# Tuning a minibinder against a Micrococcales cation transporter

The starting design is an 89-residue minibinder that rests its first and fourth helices against a cation transporter from Micrococcales, possibly just one domain of it.

Target sequence: MENAPQGLDMAEVREHILALPHVIDVHDLHASLVASGTPVLSAHVTVEDSCMTDGHAATILAELQRCVAEHFDVSVEHSTFQIEPAAHRDQESIPH

Starting binder: SLADEARIREYVAQAYKNVELNAKSPEARRMATEIIEKFVATGTDDVDGLFREIESKPFSEEDRTAIRIIKIKLHEIVRIRARMRAAAQ

The predicted pose of the binder on its target:
């Protein structure tokens, strides 16, 4: 079991992200501290494909940022989230 | 607001979908479904009370994870309701 900076529970963070609507998966979730000691996150967040084509991805990102700031006191300004479609995860080796 | 009501419906739909996809034992599926149904029917804010019995059961870690994610979704609905009530003043 790995302890996160300042007692941040990474399993709990992951579960909160997974609870957001249209989120399918979270990977490469990492936490660190900025010079002030405030936690920052980076993650790849997989969402339903339809959310990428209807502009809903920006809404999901805003909600993700609010979620982590409210629940875990994370610096949204220094955190990085990559919103990805499920199909994108498979496209690097697309057969014909 | 209409946007908030749509968000609530979205969380409810996703909670049912989470049961279907991720809760494996028949008992966990039945109990989680009943919790969501009661939450919707009564409009209660007492999510912790709704989950007391299911959380006392010796489910697998896979089922426990599914149950925790569903509980988080219902807590988010309660937060949306609180914002809606505050905005109505």
């Amino acid at each position: 079991m790995e302890n996160a900076p300042q007692g941040l529970d990474m399993a709990e963070v992951r579960e909160h992200i997974l609870a957001l609507p249209h989120v399918i998966d979270v990977h490469d979730l990492h936490a660190s501290l900025v010079a002030s000691g405030t936690p920052v996150l980076s993650a790849h967040v997989t969402v339903e494909d339809s959310c990428m084509t209807d502009g809903h991805a920006a809404t999901i990102l805003a909600e993700l940022q609010r979620c982590v700031a409210e629940h875990f006191d994370v610096s949204v300004e220094h955190s990085t989230f990559q919103i990805e479609p499920a199909a994108h995860r498979d496209q690097e080796s697309i057969p014909h | 607001s209409l946007a908030d009501e749509a968000r609530i419906r979205e969380y409810v739909a996703q909670a049912y979908k989470n049961v279907e996809l991720n809760a494996k034992s028949p008992e966990a599926r039945r109990m989680a479904t009943e919790i969501i149904e009661k939450f919707v029917a009564t409009g209660t804010d007492d999510v912790d009370g709704l989950f007391r019995e299911i959380e006392s059961k010796p489910f697998s870690e896979e089922d426990r994870t599914a149950i925790r994610i569903i509980k988080i979704k219902l807590h988010e609905i309660v937060r949306i309701r609180a914002r809606m009530r505050a905005a109505a003043q």

The binder's first helix lies against the target loop around Pro21 and His22. Its fourth helix covers the target helix spanning Glu15 to Ala19 and reaches the target's His71. All structures and binding changes here come from a computational model, not from measurement. Each round mutates the parent sequence, meaning the best binder so far.

## Round 1: Glu10 to Tyr, Lys73 to Trp

Is this variant predicted to bind more tightly than the parent sequence? No, far less tightly. Glu10 hydrogen-bonds to the target's His22, and Lys73 to its Ala19 backbone. Two bulky rings may crowd these sites, but the model cannot place the variant reliably.

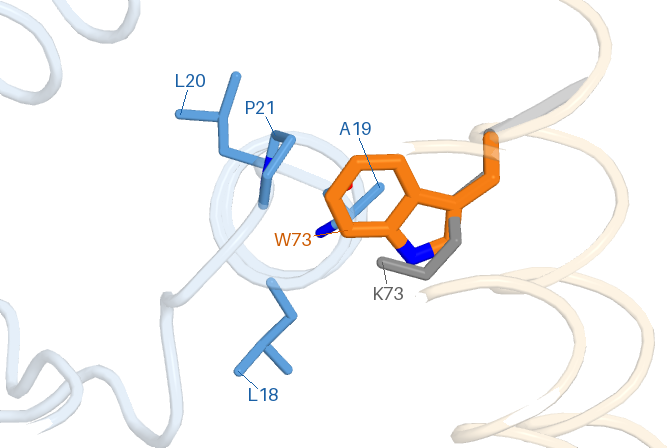
Lys73 to Trp, overlaid on the parent's pose near target Leu18 to Pro21, with the old side chain gray, the new one orange and target residues blue. Throughout, dashed lines are the polar contacts of just the one model drawn; the text goes by what most predictions agree on, which may be fewer bonds.

## Round 2: Arg79 to Val, Arg83 to Ala

Does this pair weaken or strengthen predicted binding? It weakens it. Arg79 hydrogen-bonds to the target's His71, while Arg83 sits near the like-charged target Arg66. Losing that bond may outweigh any relief from repulsion, though the new pose is uncertain.

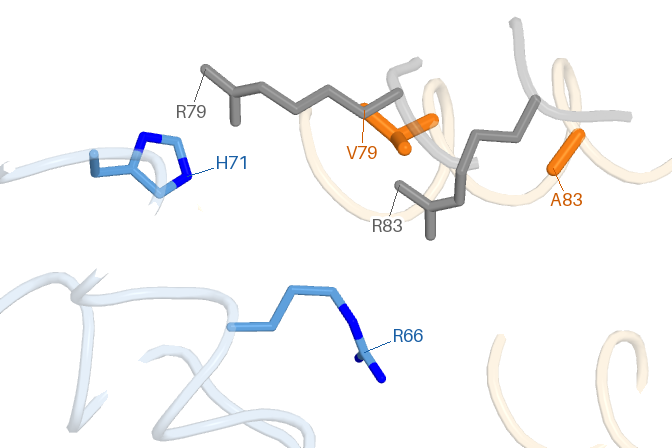
Arg79 to Val and Arg83 to Ala, with target Arg66 and His71.

## Round 3: Lys73 to Glu

For predicted binding, is Lys73 to Glu an upgrade or a downgrade? A large upgrade. Glutamate gives up lysine's backbone hydrogen bond but still touches the target's Ala19. Elsewhere, the binder's Gln14 and Asn18 gain hydrogen bonds to the target backbone at Val23 and Leu18, respectively, suggesting that the first helix seats better. The mutation is carried forward.

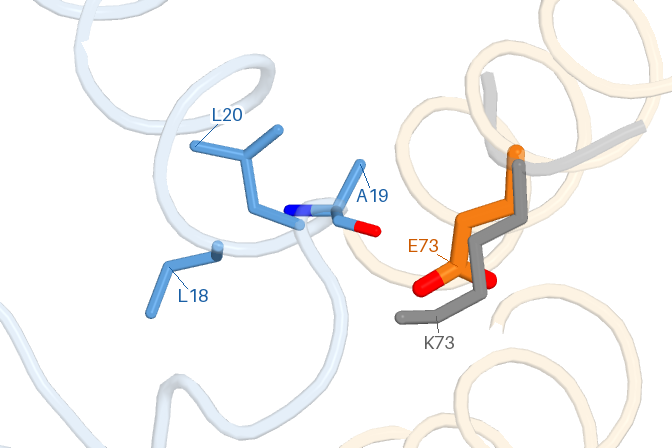
Lys73 to Glu beside target Leu18, Ala19 and Leu20.

## Round 4: Gln14 to Tyr, Arg68 to Lys

Is this pair a predicted upgrade? No, a steep downgrade. Gln14 hydrogen-bonds to the target backbone at His22 and Val23, and Arg68 forms a salt bridge with target Glu15. No dependable pose emerges, but a tyrosine ring is unlikely to reproduce the amide's close-fitting bonds.

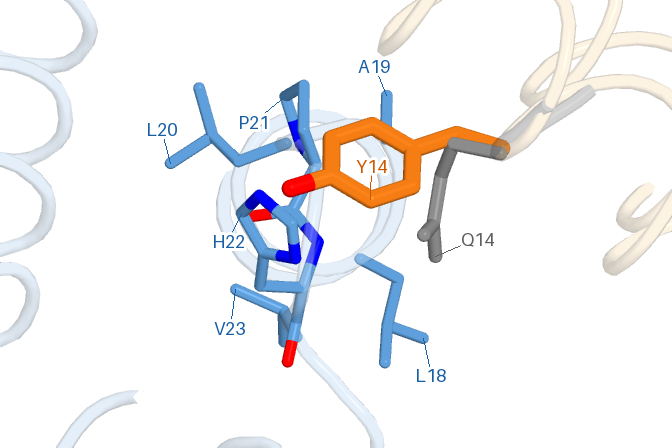
Gln14 to Tyr, overlaid on the parent's pose beside target Leu18 to Val23.

## Round 5: Ile72 to Thr, Arg79 to Asp

Are these mutations expected to increase affinity? No, a large decrease is expected. Ile72 nestles against the target's Glu15, His16 and Ala19, whereas Arg79 has no lasting contact in this parent. The pose becomes uncertain, possibly because smaller, polar threonine covers that patch poorly.

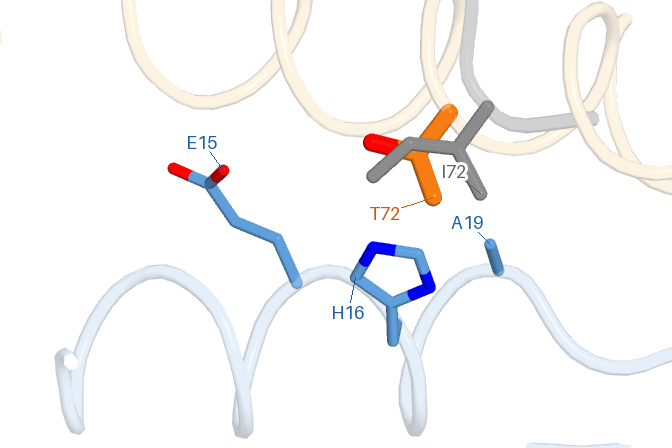
Ile72 to Thr facing target Glu15, His16 and Ala19.

## Round 6: Arg68 to Glu, Glu76 to Val, Arg79 to Asn

Does this variant bind more tightly in the model? No, much less tightly, and its placement is unreliable. Glu68 would put a negative charge where arginine pairs with target Glu15, and Val76 cannot keep glutamate's hydrogen bond to target His71. Either could contribute.

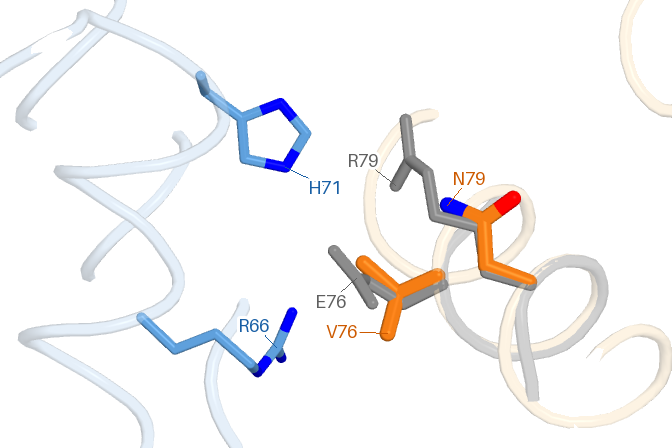
Glu76 to Val and Arg79 to Asn, overlaid on the parent's pose near target Arg66 and His71.

## Round 7: Asn22 to Arg, Ile70 to Val

Does this pair weaken or strengthen modelled binding? It strengthens it greatly. Neither original residue holds a steady contact, nor does Val70. The longer Arg22 reaches the target's Leu18 and hydrogen-bonds to its Ile24 backbone, despite the nearby positive target Arg14. The binder's Arg79 also regains its bond to target His71. Arg22 is the likelier contributor, though untested alone, and both mutations are kept.

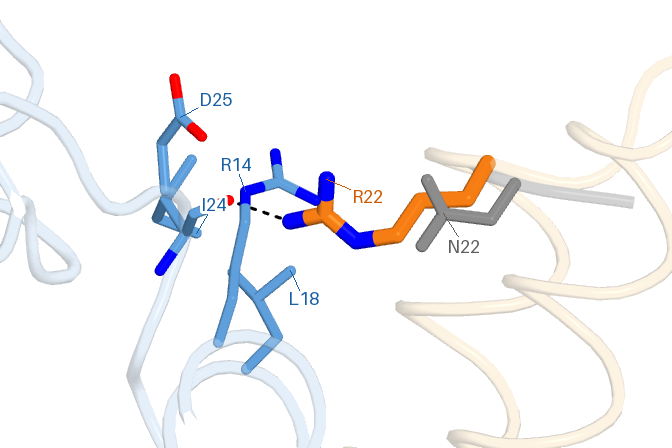
Asn22 to Arg among target Arg14, Leu18, Ile24 and Asp25.

## Round 8: Arg7 to Glu

Is Arg7 to Glu a predicted upgrade or downgrade? Neither; it is a sideways move, so the parent sequence stays. A salt bridge with target Glu63 becomes a like-charge encounter, but arginine's repulsion from target Arg66 disappears. These effects may roughly offset each other.

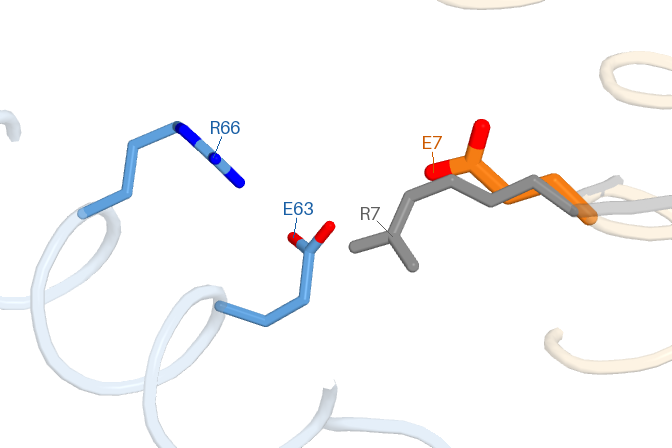
Arg7 to Glu near target Glu63 and Arg66.

## Round 9: Ile69 to Tyr, Ile72 to Glu

Is this pair an upgrade in the model? No, a severe downgrade. Together the isoleucines cover the target's Glu15, His16, Leu18 and Ala19. The variant has no trustworthy pose; a large ring and an acid near target Glu15 plausibly disrupt this nonpolar packing.

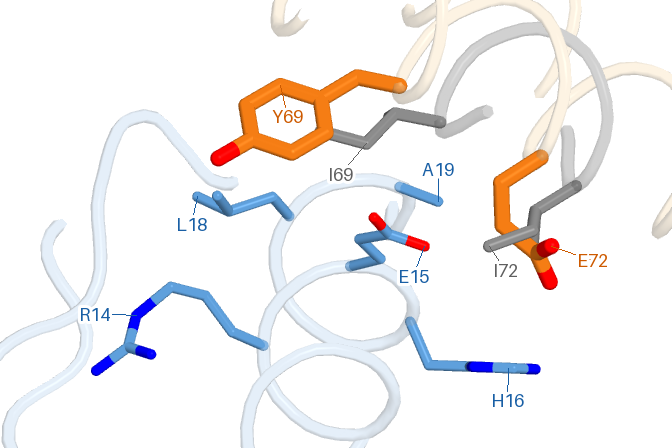
Ile69 to Tyr and Ile72 to Glu against target Arg14, Glu15, His16, Leu18 and Ala19.

## Round 10: Arg7 to Ala, Thr65 to Asp, Glu73 to Asp

Is this trio expected to increase affinity? No, little change is expected, and it is not adopted. Ala7 loses the salt bridge to target Glu63. Asp65 gains one to target Arg14 but sits near the negative target Glu15, which threonine simply touches. Asp73 maintains contact with target Ala19.

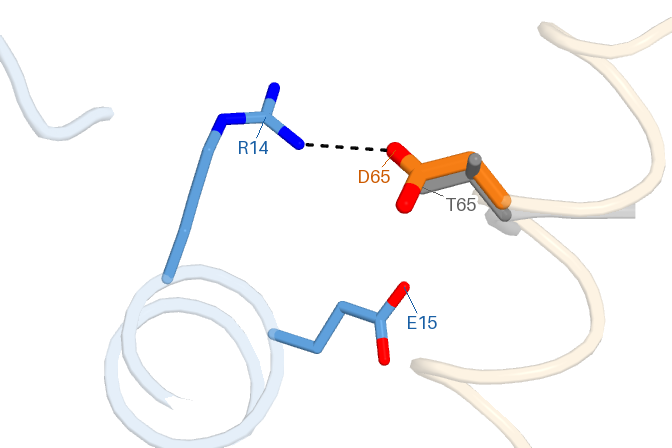
Thr65 to Asp beside target Arg14 and Glu15.

## Round 11: Arg7 to Gln, Glu10 to Asp, Glu73 to Ser

Is this variant predicted to bind more tightly? Yes, more tightly. Neutral Gln7 hydrogen-bonds to target Glu63 without repelling target Arg66. Asp10 stays against target Pro21 but loses the bond to His22, while Ser73 bonds to the target's Ala19 backbone. The binder's Tyr11 also gains contacts with target Leu20 and Glu63. The credit cannot be divided, and all three mutations are carried forward.

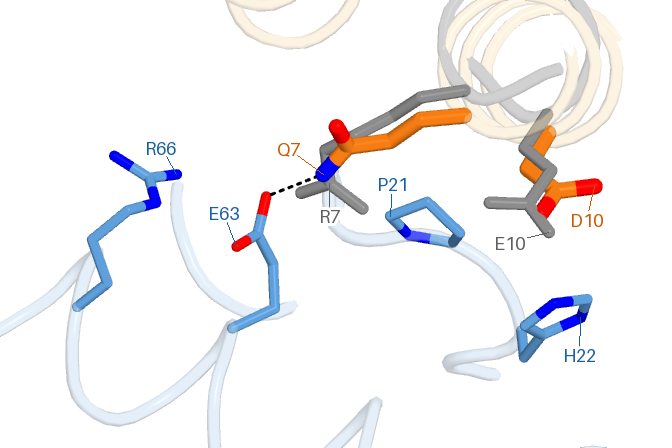
Arg7 to Gln and Glu10 to Asp, with target Pro21, His22, Glu63 and Arg66.

## Round 12: Asp10 to Asn

Does Asp10 to Asn weaken or strengthen predicted binding? Neither; it holds steady, although the binder's Gln7 loses its bond to target Glu63. Both side chains rest against target Pro21, so charge seems unimportant here. Asp10 stays.

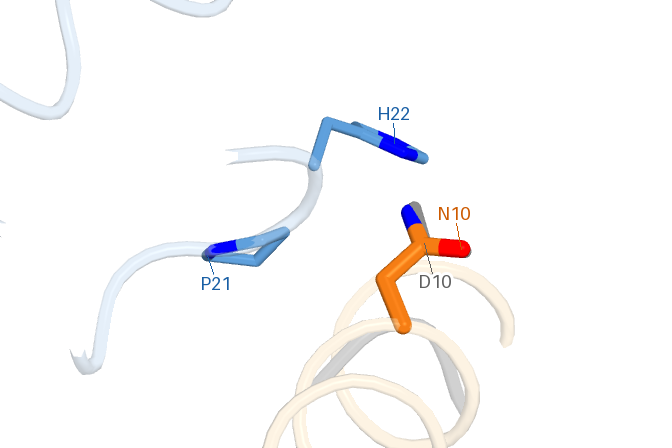
Asp10 to Asn near target Pro21 and His22.

## Round 13: Arg22 to Ile, Thr65 to Tyr, Ile69 to Asn

For modelled binding, is this variant an upgrade or a downgrade? A large downgrade. Ile22 loses arginine's hold on the target's Leu18 and Ile24, and polar Asn69 only grazes the patch that isoleucine covers. Tyr65 adds contact with target Leu18, apparently too little to compensate.

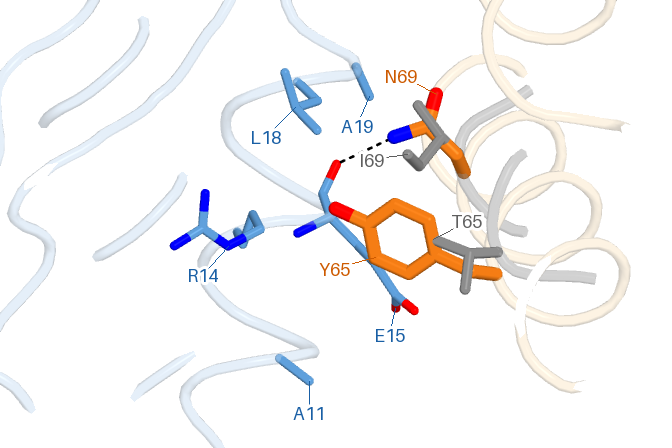
Thr65 to Tyr and Ile69 to Asn near target Ala11, Arg14, Glu15, Leu18 and Ala19.

## Round 14: Arg68 to Tyr, Ile69 to Met, Ser73 to Thr

Is this trio a predicted upgrade? No, a downgrade. Tyr68 trades the salt bridge with target Glu15 for a hydrogen bond to target Glu12. Met69 loses contact with target Ala19, while Thr73 preserves serine's backbone bond. The first two changes are therefore the likelier causes.

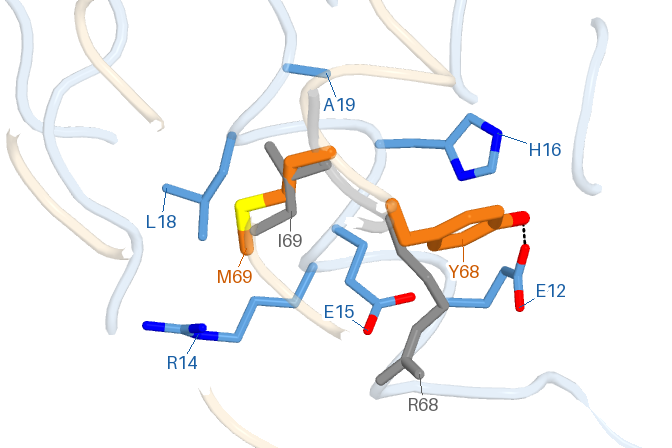
Arg68 to Tyr and Ile69 to Met, with target Glu12, Arg14, Glu15, His16, Leu18 and Ala19.

## Round 15: Ile69 to Asn, Arg79 to Tyr

Is this pair expected to increase affinity? No, a decrease is expected. Asn69 again scarcely reaches the target helix. Tyr79 gives up the salt bridge that arginine now makes with target Glu63, and the binder's Glu76 loses its own with target Arg66. Both packing and charge pairing may matter.

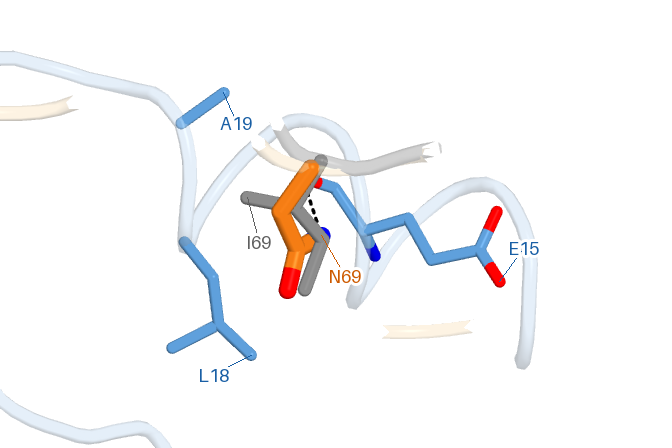
Ile69 to Asn facing target Glu15, Leu18 and Ala19.

## Round 16: Asp10 to Glu, Glu76 to Arg

Does this variant bind more tightly in the model? No, about as tightly, so the parent sequence remains. Glu10 restores the hydrogen bond to target His22. Arg76 drops glutamate's links to target Arg66 and His71 but takes over the bridge to target Glu63 from the binder's Arg79. This mixed-charge patch seems to accept either sign.

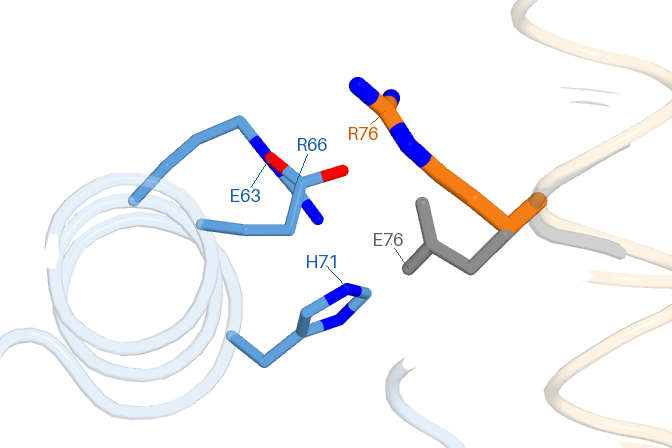
Glu76 to Arg among target Glu63, Arg66 and His71.

## Round 17: Arg68 to Lys

Does Arg68 to Lys weaken or strengthen predicted binding? Neither; it is essentially unchanged, and Arg68 stays. Lysine still lies against target Glu15 but forms no salt bridge, so that bridge appears dispensable. This points to Gln14 to Tyr as the main problem in round 4, although the parent differed then.

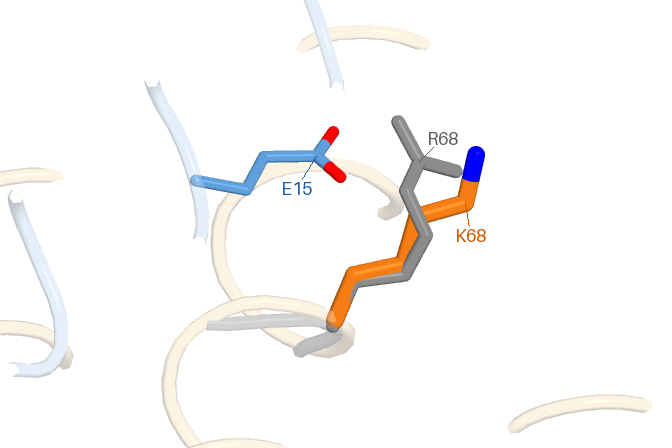
Arg68 to Lys beside target Glu15.

## The resulting design

The best design comes from round 11 and carries Arg7 to Gln, Glu10 to Asp, Asn22 to Arg, Ile70 to Val and Lys73 to Ser. It is predicted to bind far better than the start, with a confidently modelled interface.

Final binder: SLADEAQIRDYVAQAYKNVELRAKSPEARRMATEIIEKFVATGTDDVDGLFREIESKPFSEEDRTAIRIVKISLHEIVRIRARMRAAAQ

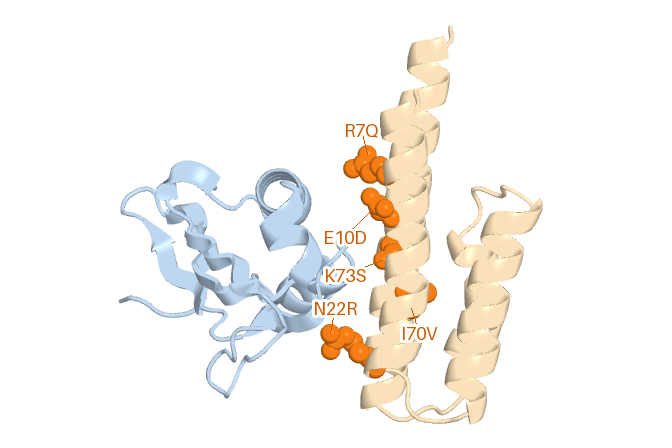
The final complex, with the target pale blue, the binder pale orange and the side chains that differ from the start as orange spheres.

## What this target wants

The predictions favor a first helix that grips the target's exposed backbone from Leu18 to Ile24. On the binder, that means amides at Gln14 and Asn18 and a long hydrogen-bond donor at Arg22, with Tyr11 against the target's Leu20 and Pro21.

On the fourth helix, they favor branched nonpolar side chains at Ile69 and Ile72, covering the target from Glu15 to Ala19. Every variant replacing either fares worse, although always alongside other mutations. Binder position 73 does well with serine or an acid, and glutamate there clearly beats lysine.

Binder positions 7, 10 and 76 tolerate changes in charge, while 68 accepts arginine or lysine. The predictions argue for avoiding bulky rings at 14 and 69, polar replacements for those two isoleucines, and probably an acid at 68, facing the target's Glu15.